# Design review: a nanobody against a Bacteroidota cytidine deaminase

Target sequence, a cytidine deaminase from Bacteroidota or possibly one domain of it: MKEKIIQSIVYEFESDQQIPEAEKKLLDLAELAVNNSYAPYSEFRVGAAALLSTGEVVTGSNQENASYPIGICAERVTLSAVSATHPGKKIIALAITFRGKKKLSEPVSPCGLCRQTLLEYEQRQESPIKIILRGEGGKVLMIKTVKDLLPLYFDGEAL

Starting binder, a nanobody (VHH): EVQLVESGGGLVQPGGSLTLSCAASGFTISTYIMAWYRQAPGKKRELVAGIEIGGGTSYMDSVKGRFTISRDNAKNSVYLQMNSLRAEDTAVYYCAAFDMRFISYAYWGQGTLVTVSS

Backbone model:
């Protein structure tokens, strides 16, 4: 039996004042997108903003459904919108912020469906997508590639 | 050359109203997302309201239903109508412009003070 060690790197900032201005602006645009969330069932509203290599920004927000499996997270709404409105353009970063019923200081990470979706985009474009998460208290987590959120992953090479 | 100039701040009693104006020069706001931020003494600057290029508006929960953002592209100006003002709305209010086609370009005004006090 051989032990295999896989390491993930996450960068933590106590405040969004400690990150580069461009990334702070992207988080603010994600925050504006939170107001467009449709979340009557959880009251957990999420906004996302994708920065493209062209300098363009695309935003999205979560859209819930009474049949919960039909709901679409903010990340997937945003990534799909990028594909629809900016086909072939590379995504440099995805900023995510949220508002919930309880004030959570810690950032909330993407769910498993969103991590798998991000991996597909990252591999398709052949470049990493930086993931930037802000909690309600202003704490930021930065992940340089979705592979740091998926130490073992499924991709098209398995098919 | 590029400027955002806020005006319309002042002292107002609780429950009162103010209209803030932001006039842009040196660029046209029609291709920008416009936003209002505020900063109370000793606090971080916070996003209050935004208006998208197509006119869609967004508000933070604490001001929703009381504040209205609007834009007039012909006058190159954006406005914040503030109604039912509360003491916690006391802050310096800043106008900002974001270019969604090139996020590195953002413009900020110098701010206008709003004081809500009895």
């Amino acid at each position: 039996m051989k032990e295999k060690i896989i390491q993930s790197i996450v960068y933590e900032f106590e405040s969004d004042q400690q990150i580069p201005e461009a990334e702070k602006k992207l988080l603010d645009l994600a925050e504006l997108a939170v107001n467009n969330s449709y979340a009557p069932y959880s009251e957990f509203r999420v906004g996302a903003a994708a920065l493209l290599s062209t300098g363009e920004v695309v935003t999205g927000s979560n859209q819930e459904n009474a049949s919960y499996p039909i709901g679409i997270c903010a990340e997937r709404v945003t990534l799909s919108a990028v594909s629809a409105t900016h086909p072939g353009k590379k995504i440099i970063a995805l900023a995510i912020t949220f508002r919930g019923k309880k004030k959570l200081s810690e950032p909330v990470s993407p769910c498993g469906l969103c991590r798998q979706t991000l991996l597909e985009y990252e591999q398709r474009q052949e470049s990493p997508i930086k993931i930037i998460l802000r909690g309600e208290g202003g704490k930021v987590l930065m992940i340089k590639t979705v592979k740091d959120l998926l130490p073992l992953y499924f991709d098209g090479e398995a098919l | 050359e590029v400027q955002l100039v806020e005006s319309g701040g002042g002292l107002v009693q609780p429950g009162g109203s103010l209209t803030l104006s932001c006039a842009a020069s040196g660029f046209t706001i029609s291709t920008y997302i416009m936003a209002w931020y505020r900063q109370a003494p000793g606090k971080k600057r916070e996003l209050v309201a935004g208006i998208e290029i197509g006119g869609g508006t967004s508000y933070m929960d604490s001001v929703k239903g009381r504040f209205t953002i609007s834009r007039d592209n012909a006058k190159n100006s954006v406005y914040l109508q503030m109604n039912s003002l509360r003491a916690e709305d006391t802050a310096v209010y800043y106008c900002a412009a974001f270019d969604m086609r090139f996020i590195s370009y953002a413009y900020w005004g110098q701010g206008t003070l709003v004081t809500v006090s009895s």

## The site

The site centres on a helical stretch of the target that presents Lys25, Leu26, Asp28, Leu29, Glu31, Leu32 and Asn35, beside strands carrying Leu51, Gly55, Glu56 and Val57. Numbering is sequential along each chain and follows no antibody scheme.

In the starting binder, CDR3 residues Met100 and Ile103 cover nonpolar side chains between helix and strand, and make main-chain hydrogen bonds to target Val57 and Gly55, respectively. Binder Phe98 rests against target Leu29. From the framework, Tyr37 hydrogen-bonds to target Asp28, and Leu47 lies against target Glu31 and Leu32.

All structures and binding outcomes here are computed predictions, with no measurements behind them.

## CDR3 across the helix and strand

The first candidate combines p.Arg101Ile and p.Ile103Leu, and its predicted interaction is far weaker than that of the start. Binder Arg101 only grazes the target around Gly55, whereas Ile103 nestles among target Lys25, Leu26, Leu29, Leu51 and Val57. The edited binder cannot be placed reliably, so there are no new contacts to read. Either edit could be responsible, and neither is kept.

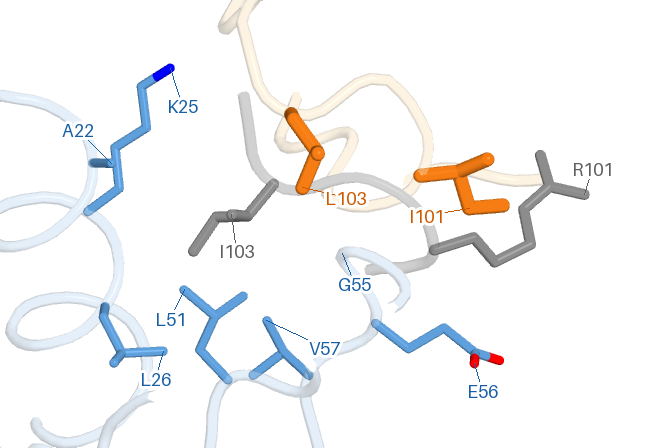
The p.Ile103Leu and p.Arg101Ile variant is laid onto the earlier pose, with old side chains gray, new ones orange and target residues, including Lys25, Leu51 and Glu56, blue. Here and below, any dashes link polar atoms that lie close in one sampled model; the text counts only contacts that most of the models share.

The predicted effect of p.Met100Glu is much weaker binding. Binder Met100 lies against target Leu29 and Val57, and with glutamate no dependable pose emerges. The probable cost is burying a charge between nonpolar side chains. The start remains the best design so far.

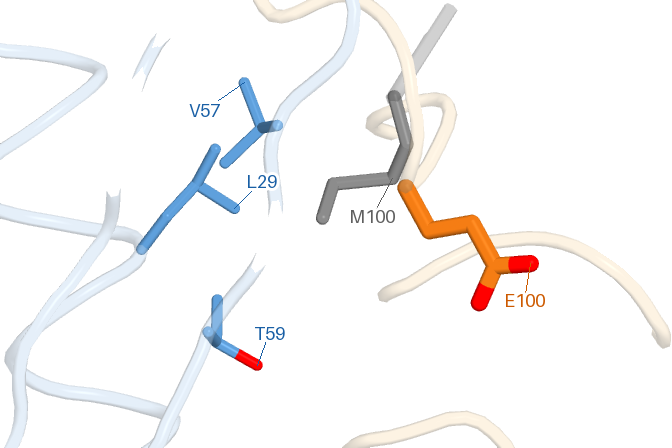
The p.Met100Glu edit is shown with target Leu29, Val57 and Thr59.

Next, p.Ala106Asp is expected to raise affinity for the target. Binder Ala106 simply touches target Lys25, while aspartate forms a salt bridge with it, and binder Phe98 now meets the same lysine. Lysine offers both a charged tip and a nonpolar stem, and this arrangement plausibly uses both. The edit is carried forward.

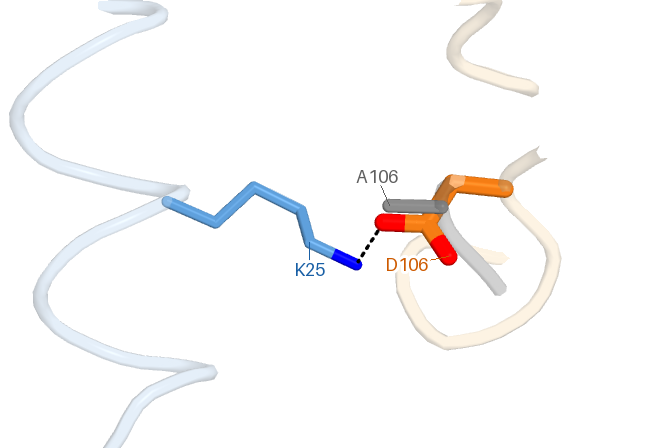
The p.Ala106Asp edit is shown with target Lys25.

## CDR2 at the helix and the CDR3 tip at the strand

With p.Ser58Met and p.Phe102Val, the modelled interaction loses strength against the best design so far. Methionine in CDR2 contacts target Leu32, as serine already does. Valine in CDR3 hardly reaches target Gly55, where the phenylalanine ring rests, and binder Glu52 loses a hydrogen bond to target Asn36. Either loss may matter, and the pair is dropped.

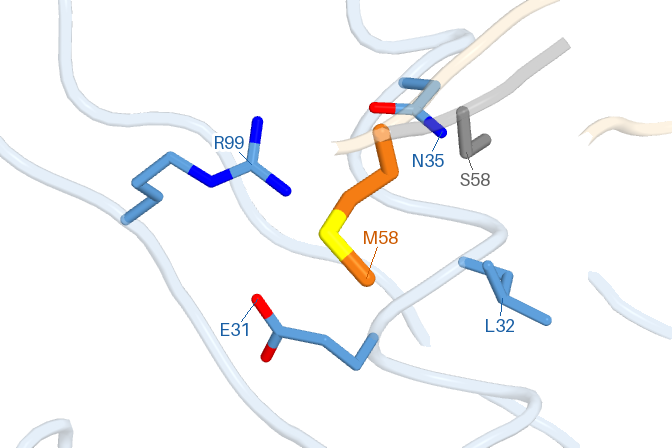
The p.Ser58Met edit is shown with target Glu31, Leu32, Asn35 and Arg99.

The expected effect of p.Arg101Lys is weaker binding. Binder Arg101 makes only glancing contact with target Glu56. Lysine keeps the positive charge and gains a main-chain hydrogen bond to that residue, but binder Phe102 loses its contact with target Gly55. The loop may settle less favorably despite the added bond, and arginine stays.

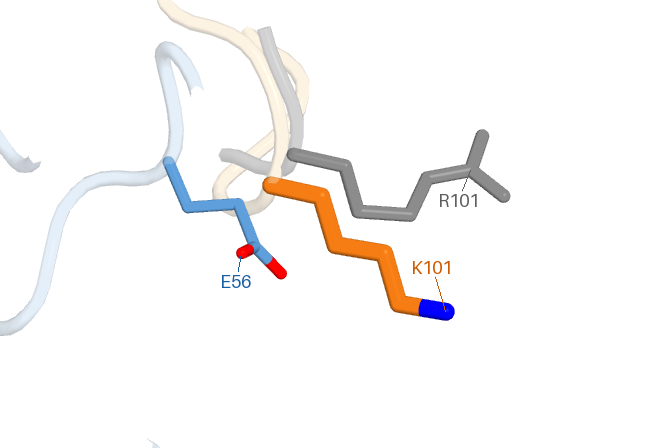
The p.Arg101Lys edit is shown with target Glu56.

In CDR2, p.Ser58Asp is expected to lower affinity sharply. Binder Ser58 sits against target Leu32, and the aspartate candidate has no trustworthy placement. A carboxylate probably fares poorly beside a leucine on a helix that already carries acidic side chains. Serine is retained.

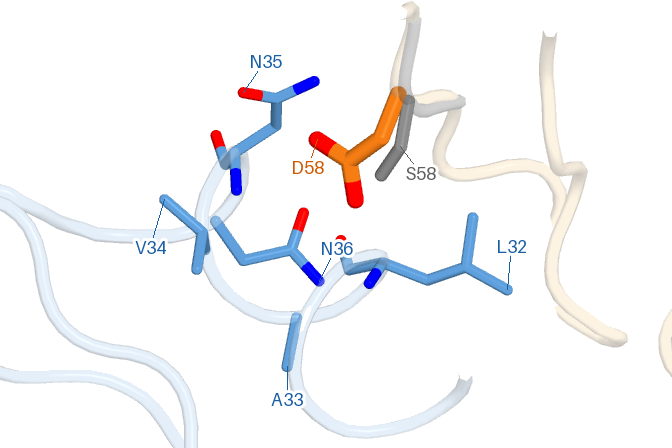
The p.Ser58Asp variant is laid onto the earlier pose, near target Leu32, Asn35 and Asn36.

The predicted interaction of the p.Phe102Leu candidate is weaker than that of the best design so far. Leucine only skims target Thr54, Gly55 and Glu56, giving up the ring's closer contact with Gly55. A flat ring may cover the exposed backbone at a glycine better than a branched chain does. New contacts from binder Leu47 to target Glu31 and binder Asp106 to target Lys25 do not compensate, so the edit is set aside.

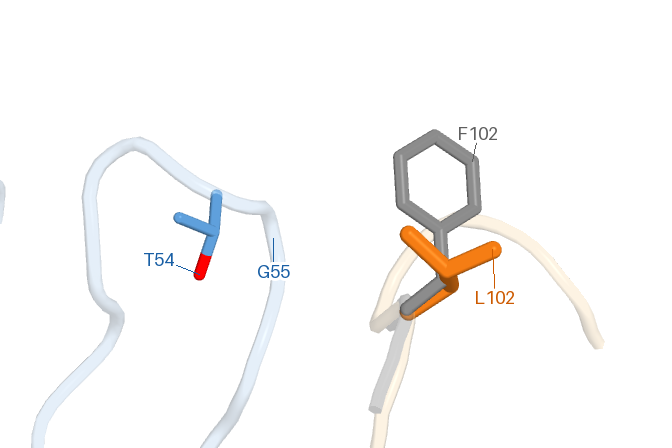
The p.Phe102Leu edit is shown with target Thr54 and Gly55.

With p.Arg101Tyr, binding is predicted to become much weaker. The light touch of binder Arg101 on target Glu56 gives way to a complex that cannot be modelled with confidence. So slight a contact does not explain so large a loss, and charge alone cannot account for this position, since lysine also falls short. Arginine stays.

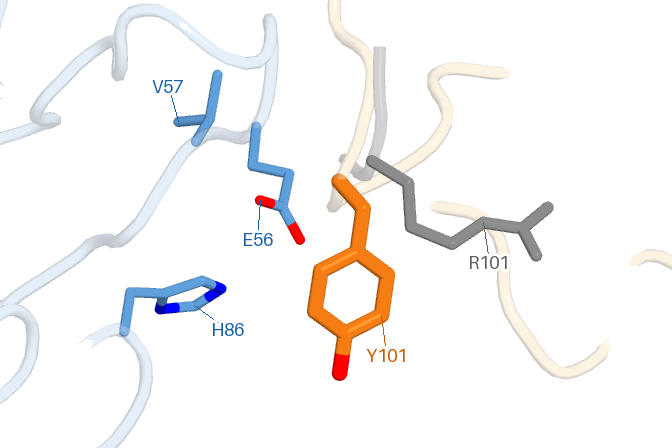
The p.Arg101Tyr edit is shown with target Glu56, Val57 and His86.

Together, p.Ser58Leu and p.Phe102Asp are expected to lower affinity. Binder Leu58 reaches target Ala33 as well as Leu32, but Asp102 gives up target Gly55 and finds no lasting partner. The nanobody also adopts a different pose, which makes the result hard to assign to any one contact. Neither edit is kept.

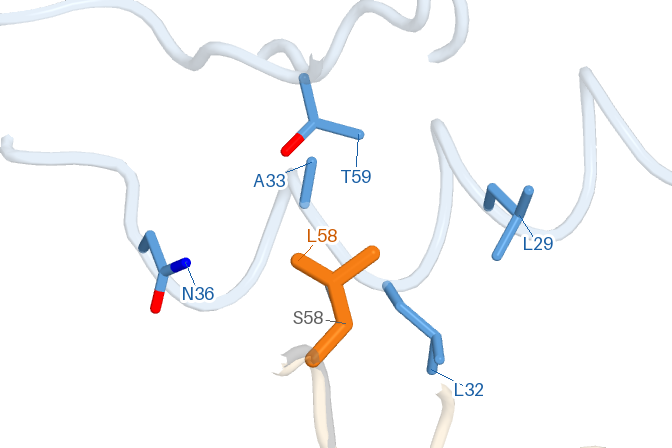
The p.Ser58Leu edit is shown near target Leu29, Leu32 and Ala33, with the old binder laid onto the new pose.

## The nonpolar patch around target Leu29

The candidate carrying p.Ile33Tyr and p.Met100Leu makes a far weaker predicted interaction than the best design so far. Binder Ile33, in CDR1, brushes target Leu29 and Leu32, while Met100 covers target Leu29 and Val57. No reliable pose survives the edits. A bulky tyrosine could crowd the helix, or branched leucine could fit less well than flexible methionine. The two possibilities are not separated, and both edits are dropped.

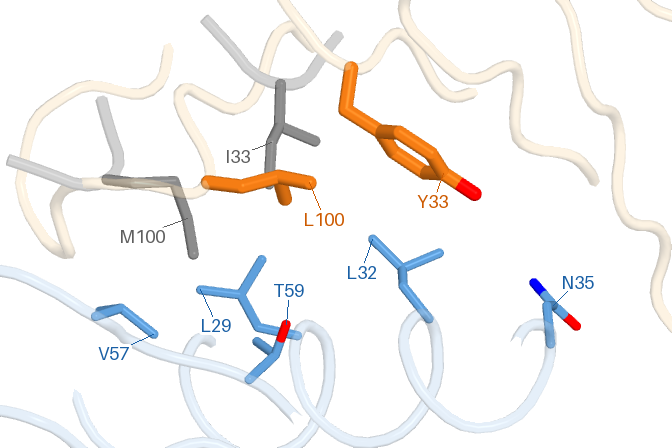
The p.Met100Leu and p.Ile33Tyr edits are shown with target Leu29, Leu32 and Val57.

The computed effect of p.Ile103Arg is much weaker binding. Binder Ile103 fits against target Lys25, Leu29, Leu51 and Val57, and its backbone hydrogen-bonds to target Lys25 and Gly55. With arginine the binder has no credible placement, probably because a charged group is costly in this largely nonpolar pocket. The edit is not kept.

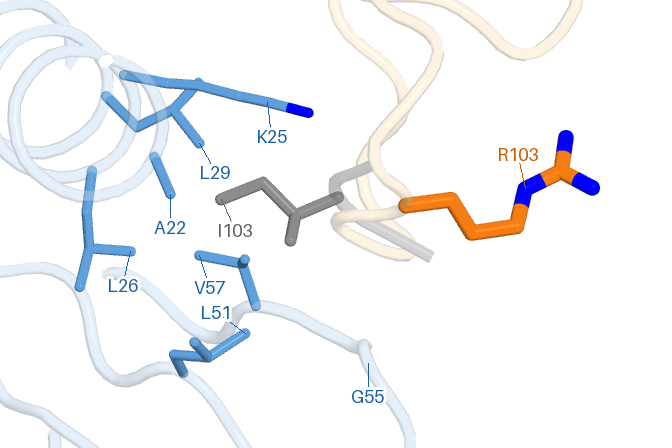
The p.Ile103Arg edit is shown with target Lys25, Leu29, Leu51 and Val57.

The pair p.Gly50Tyr and p.Ile103Glu is expected to lower affinity. Binder Gly50 scarcely meets target Leu32, whereas tyrosine, in an altered pose, contacts target Leu29, Leu32 and Thr59 and hydrogen-bonds to the Leu29 backbone. Binder Glu103 loses the pocket contacts, instead touching target Ala22 and bonding to its backbone, close to the like charge of target Glu23. This again suggests that the pocket disfavors charge, though the tyrosine's own effect is unknown. The best design so far is unchanged.

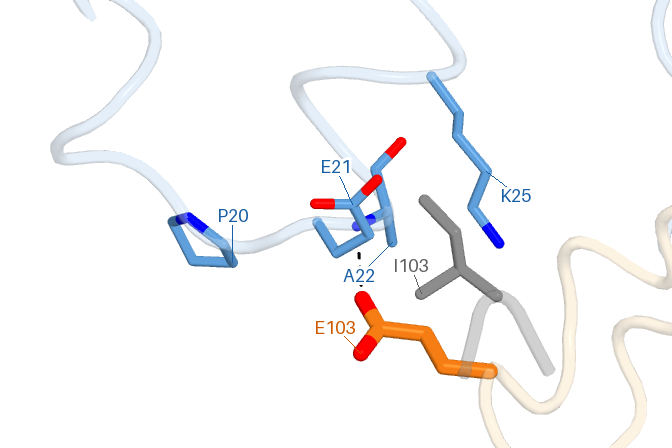
The p.Ile103Glu edit is shown near target Glu21, Ala22 and Lys25, with the old binder laid onto the new pose.

## The CDR2 flank and the CDR3 strand contacts

With p.Tyr59Phe and p.Phe102Asn, the modelled interaction gains strength over the best design so far. Binder Tyr59 has no persistent target contact, and phenylalanine just reaches target Arg99. Binder Asn102 trades the ring's contact with target Gly55 for a light touch along Thr54, Gly55 and Glu56. These contacts do not explain the gain, and neither edit can be credited alone, but the ring at 102 is evidently not indispensable. Both edits are carried forward.

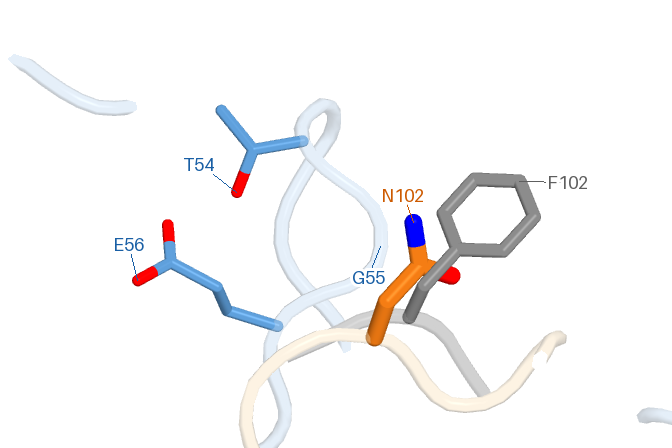
The p.Phe102Asn edit is shown with target Thr54, Gly55 and Glu56.

The predicted effect of p.Phe59Tyr with p.Ile103Phe is that binding stays about the same. Binder Phe103 keeps isoleucine's backbone hydrogen bonds and its contacts with target Lys25, Leu29 and Val57, and adds target Ala22, Leu26 and Leu51. Binder Asp106 also settles against target Lys25, while position 59 still only grazes target Arg99. A fuller pocket may be offset by the return to tyrosine, or both edits may be near neutral. The candidate is not adopted.

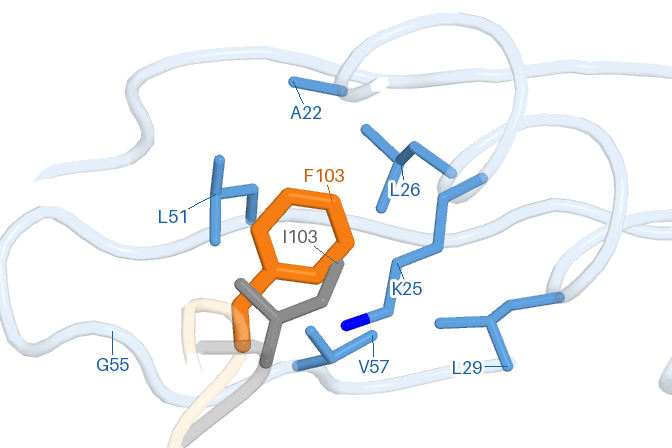
The p.Ile103Phe edit is shown with target Ala22, Leu26, Leu29 and Leu51.

On its own, p.Met100Pro is expected to lower affinity. Proline preserves the main-chain hydrogen bond to target Val57 but loses methionine's side-chain contacts with target Leu29 and Val57. Binder Ile33 and Ser58 gain contacts with target Leu29 and Asn35, respectively, without making up the difference. The side chain's reach appears to matter, and methionine stays.

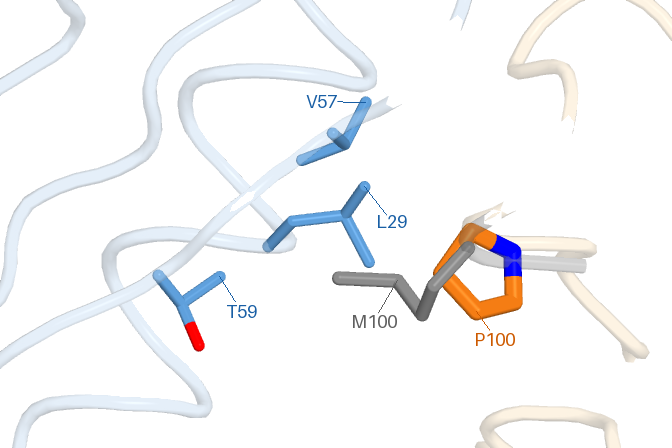
The p.Met100Pro edit is shown with target Leu29, Val57 and Thr59.

The predicted interaction of the p.Thr57Ala and p.Ile103Phe candidate gains strength over the best design so far. Binder Phe103 again adds target Ala22, Leu26 and Leu51, and binder Ala57 keeps threonine's backbone hydrogen bond to target Asn35. Nearby, binder Ser58 exchanges a hydrogen bond to target Arg99 for one to the backbone of target Leu32. The backbone of binder Phe59 takes up that arginine, and binder Met60 meets target Glu31. Both the fuller pocket and the CDR2 adjustment may contribute, since neither edit is tested alone. Both are kept.

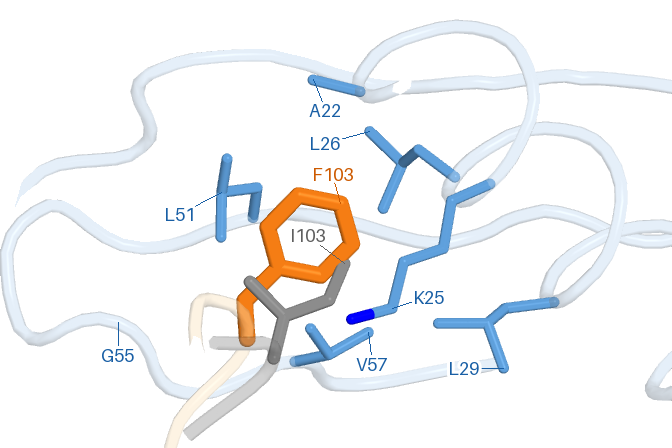
The p.Ile103Phe edit is shown with target Ala22, Lys25, Leu26, Leu51 and Val57.

## The whole interface

The best design overall carries p.Thr57Ala, p.Tyr59Phe, p.Phe102Asn, p.Ile103Phe and p.Ala106Asp. It is predicted to bind far better than the start, and its interface is modelled with confidence.

Final sequence: EVQLVESGGGLVQPGGSLTLSCAASGFTISTYIMAWYRQAPGKKRELVAGIEIGGGASFMDSVKGRFTISRDNAKNSVYLQMNSLRAEDTAVYYCAAFDMRNFSYDYWGQGTLVTVSS

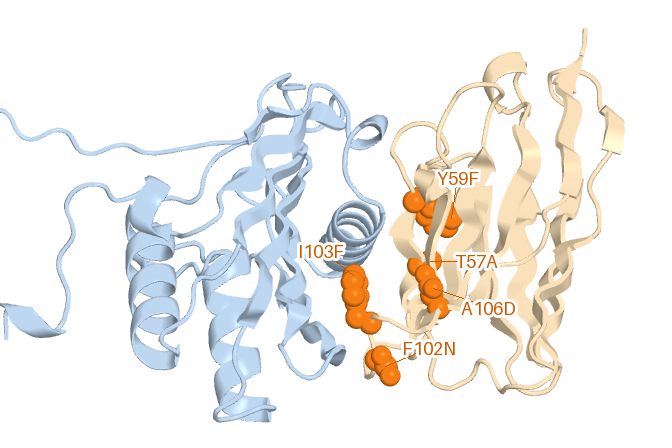
The final complex is shown with the target pale blue, the binder pale orange and the side chains that differ from the start as orange spheres.

The predictions favor a binder that covers the patch around target Leu29, Leu51 and Val57 with nonpolar CDR3 side chains while pairing its backbone with the target strand. That means methionine at binder position 100 and a sizeable hydrophobic residue at 103, phenylalanine in the best combination. They also favor aspartate at 106, opposite target Lys25, the only edit that improves predicted binding when tested alone.

Along the helix, the favored binder has a small, neutral serine at 58, flanked by Ala57 and Phe59, which hydrogen-bond through their backbones. Support for those two flanking residues, as for binder Asn102, comes only from paired edits. Binder Tyr37, Leu47 and Glu52 also engage the helix, and binder Asp61 forms a salt bridge with target Lys103, though none of these is varied.

The predictions argue against charge at binder positions 100 and 103, proline at 100 and aspartate at 58. They also argue against replacing binder Arg101, which outperforms lysine and tyrosine despite making little direct contact with the target.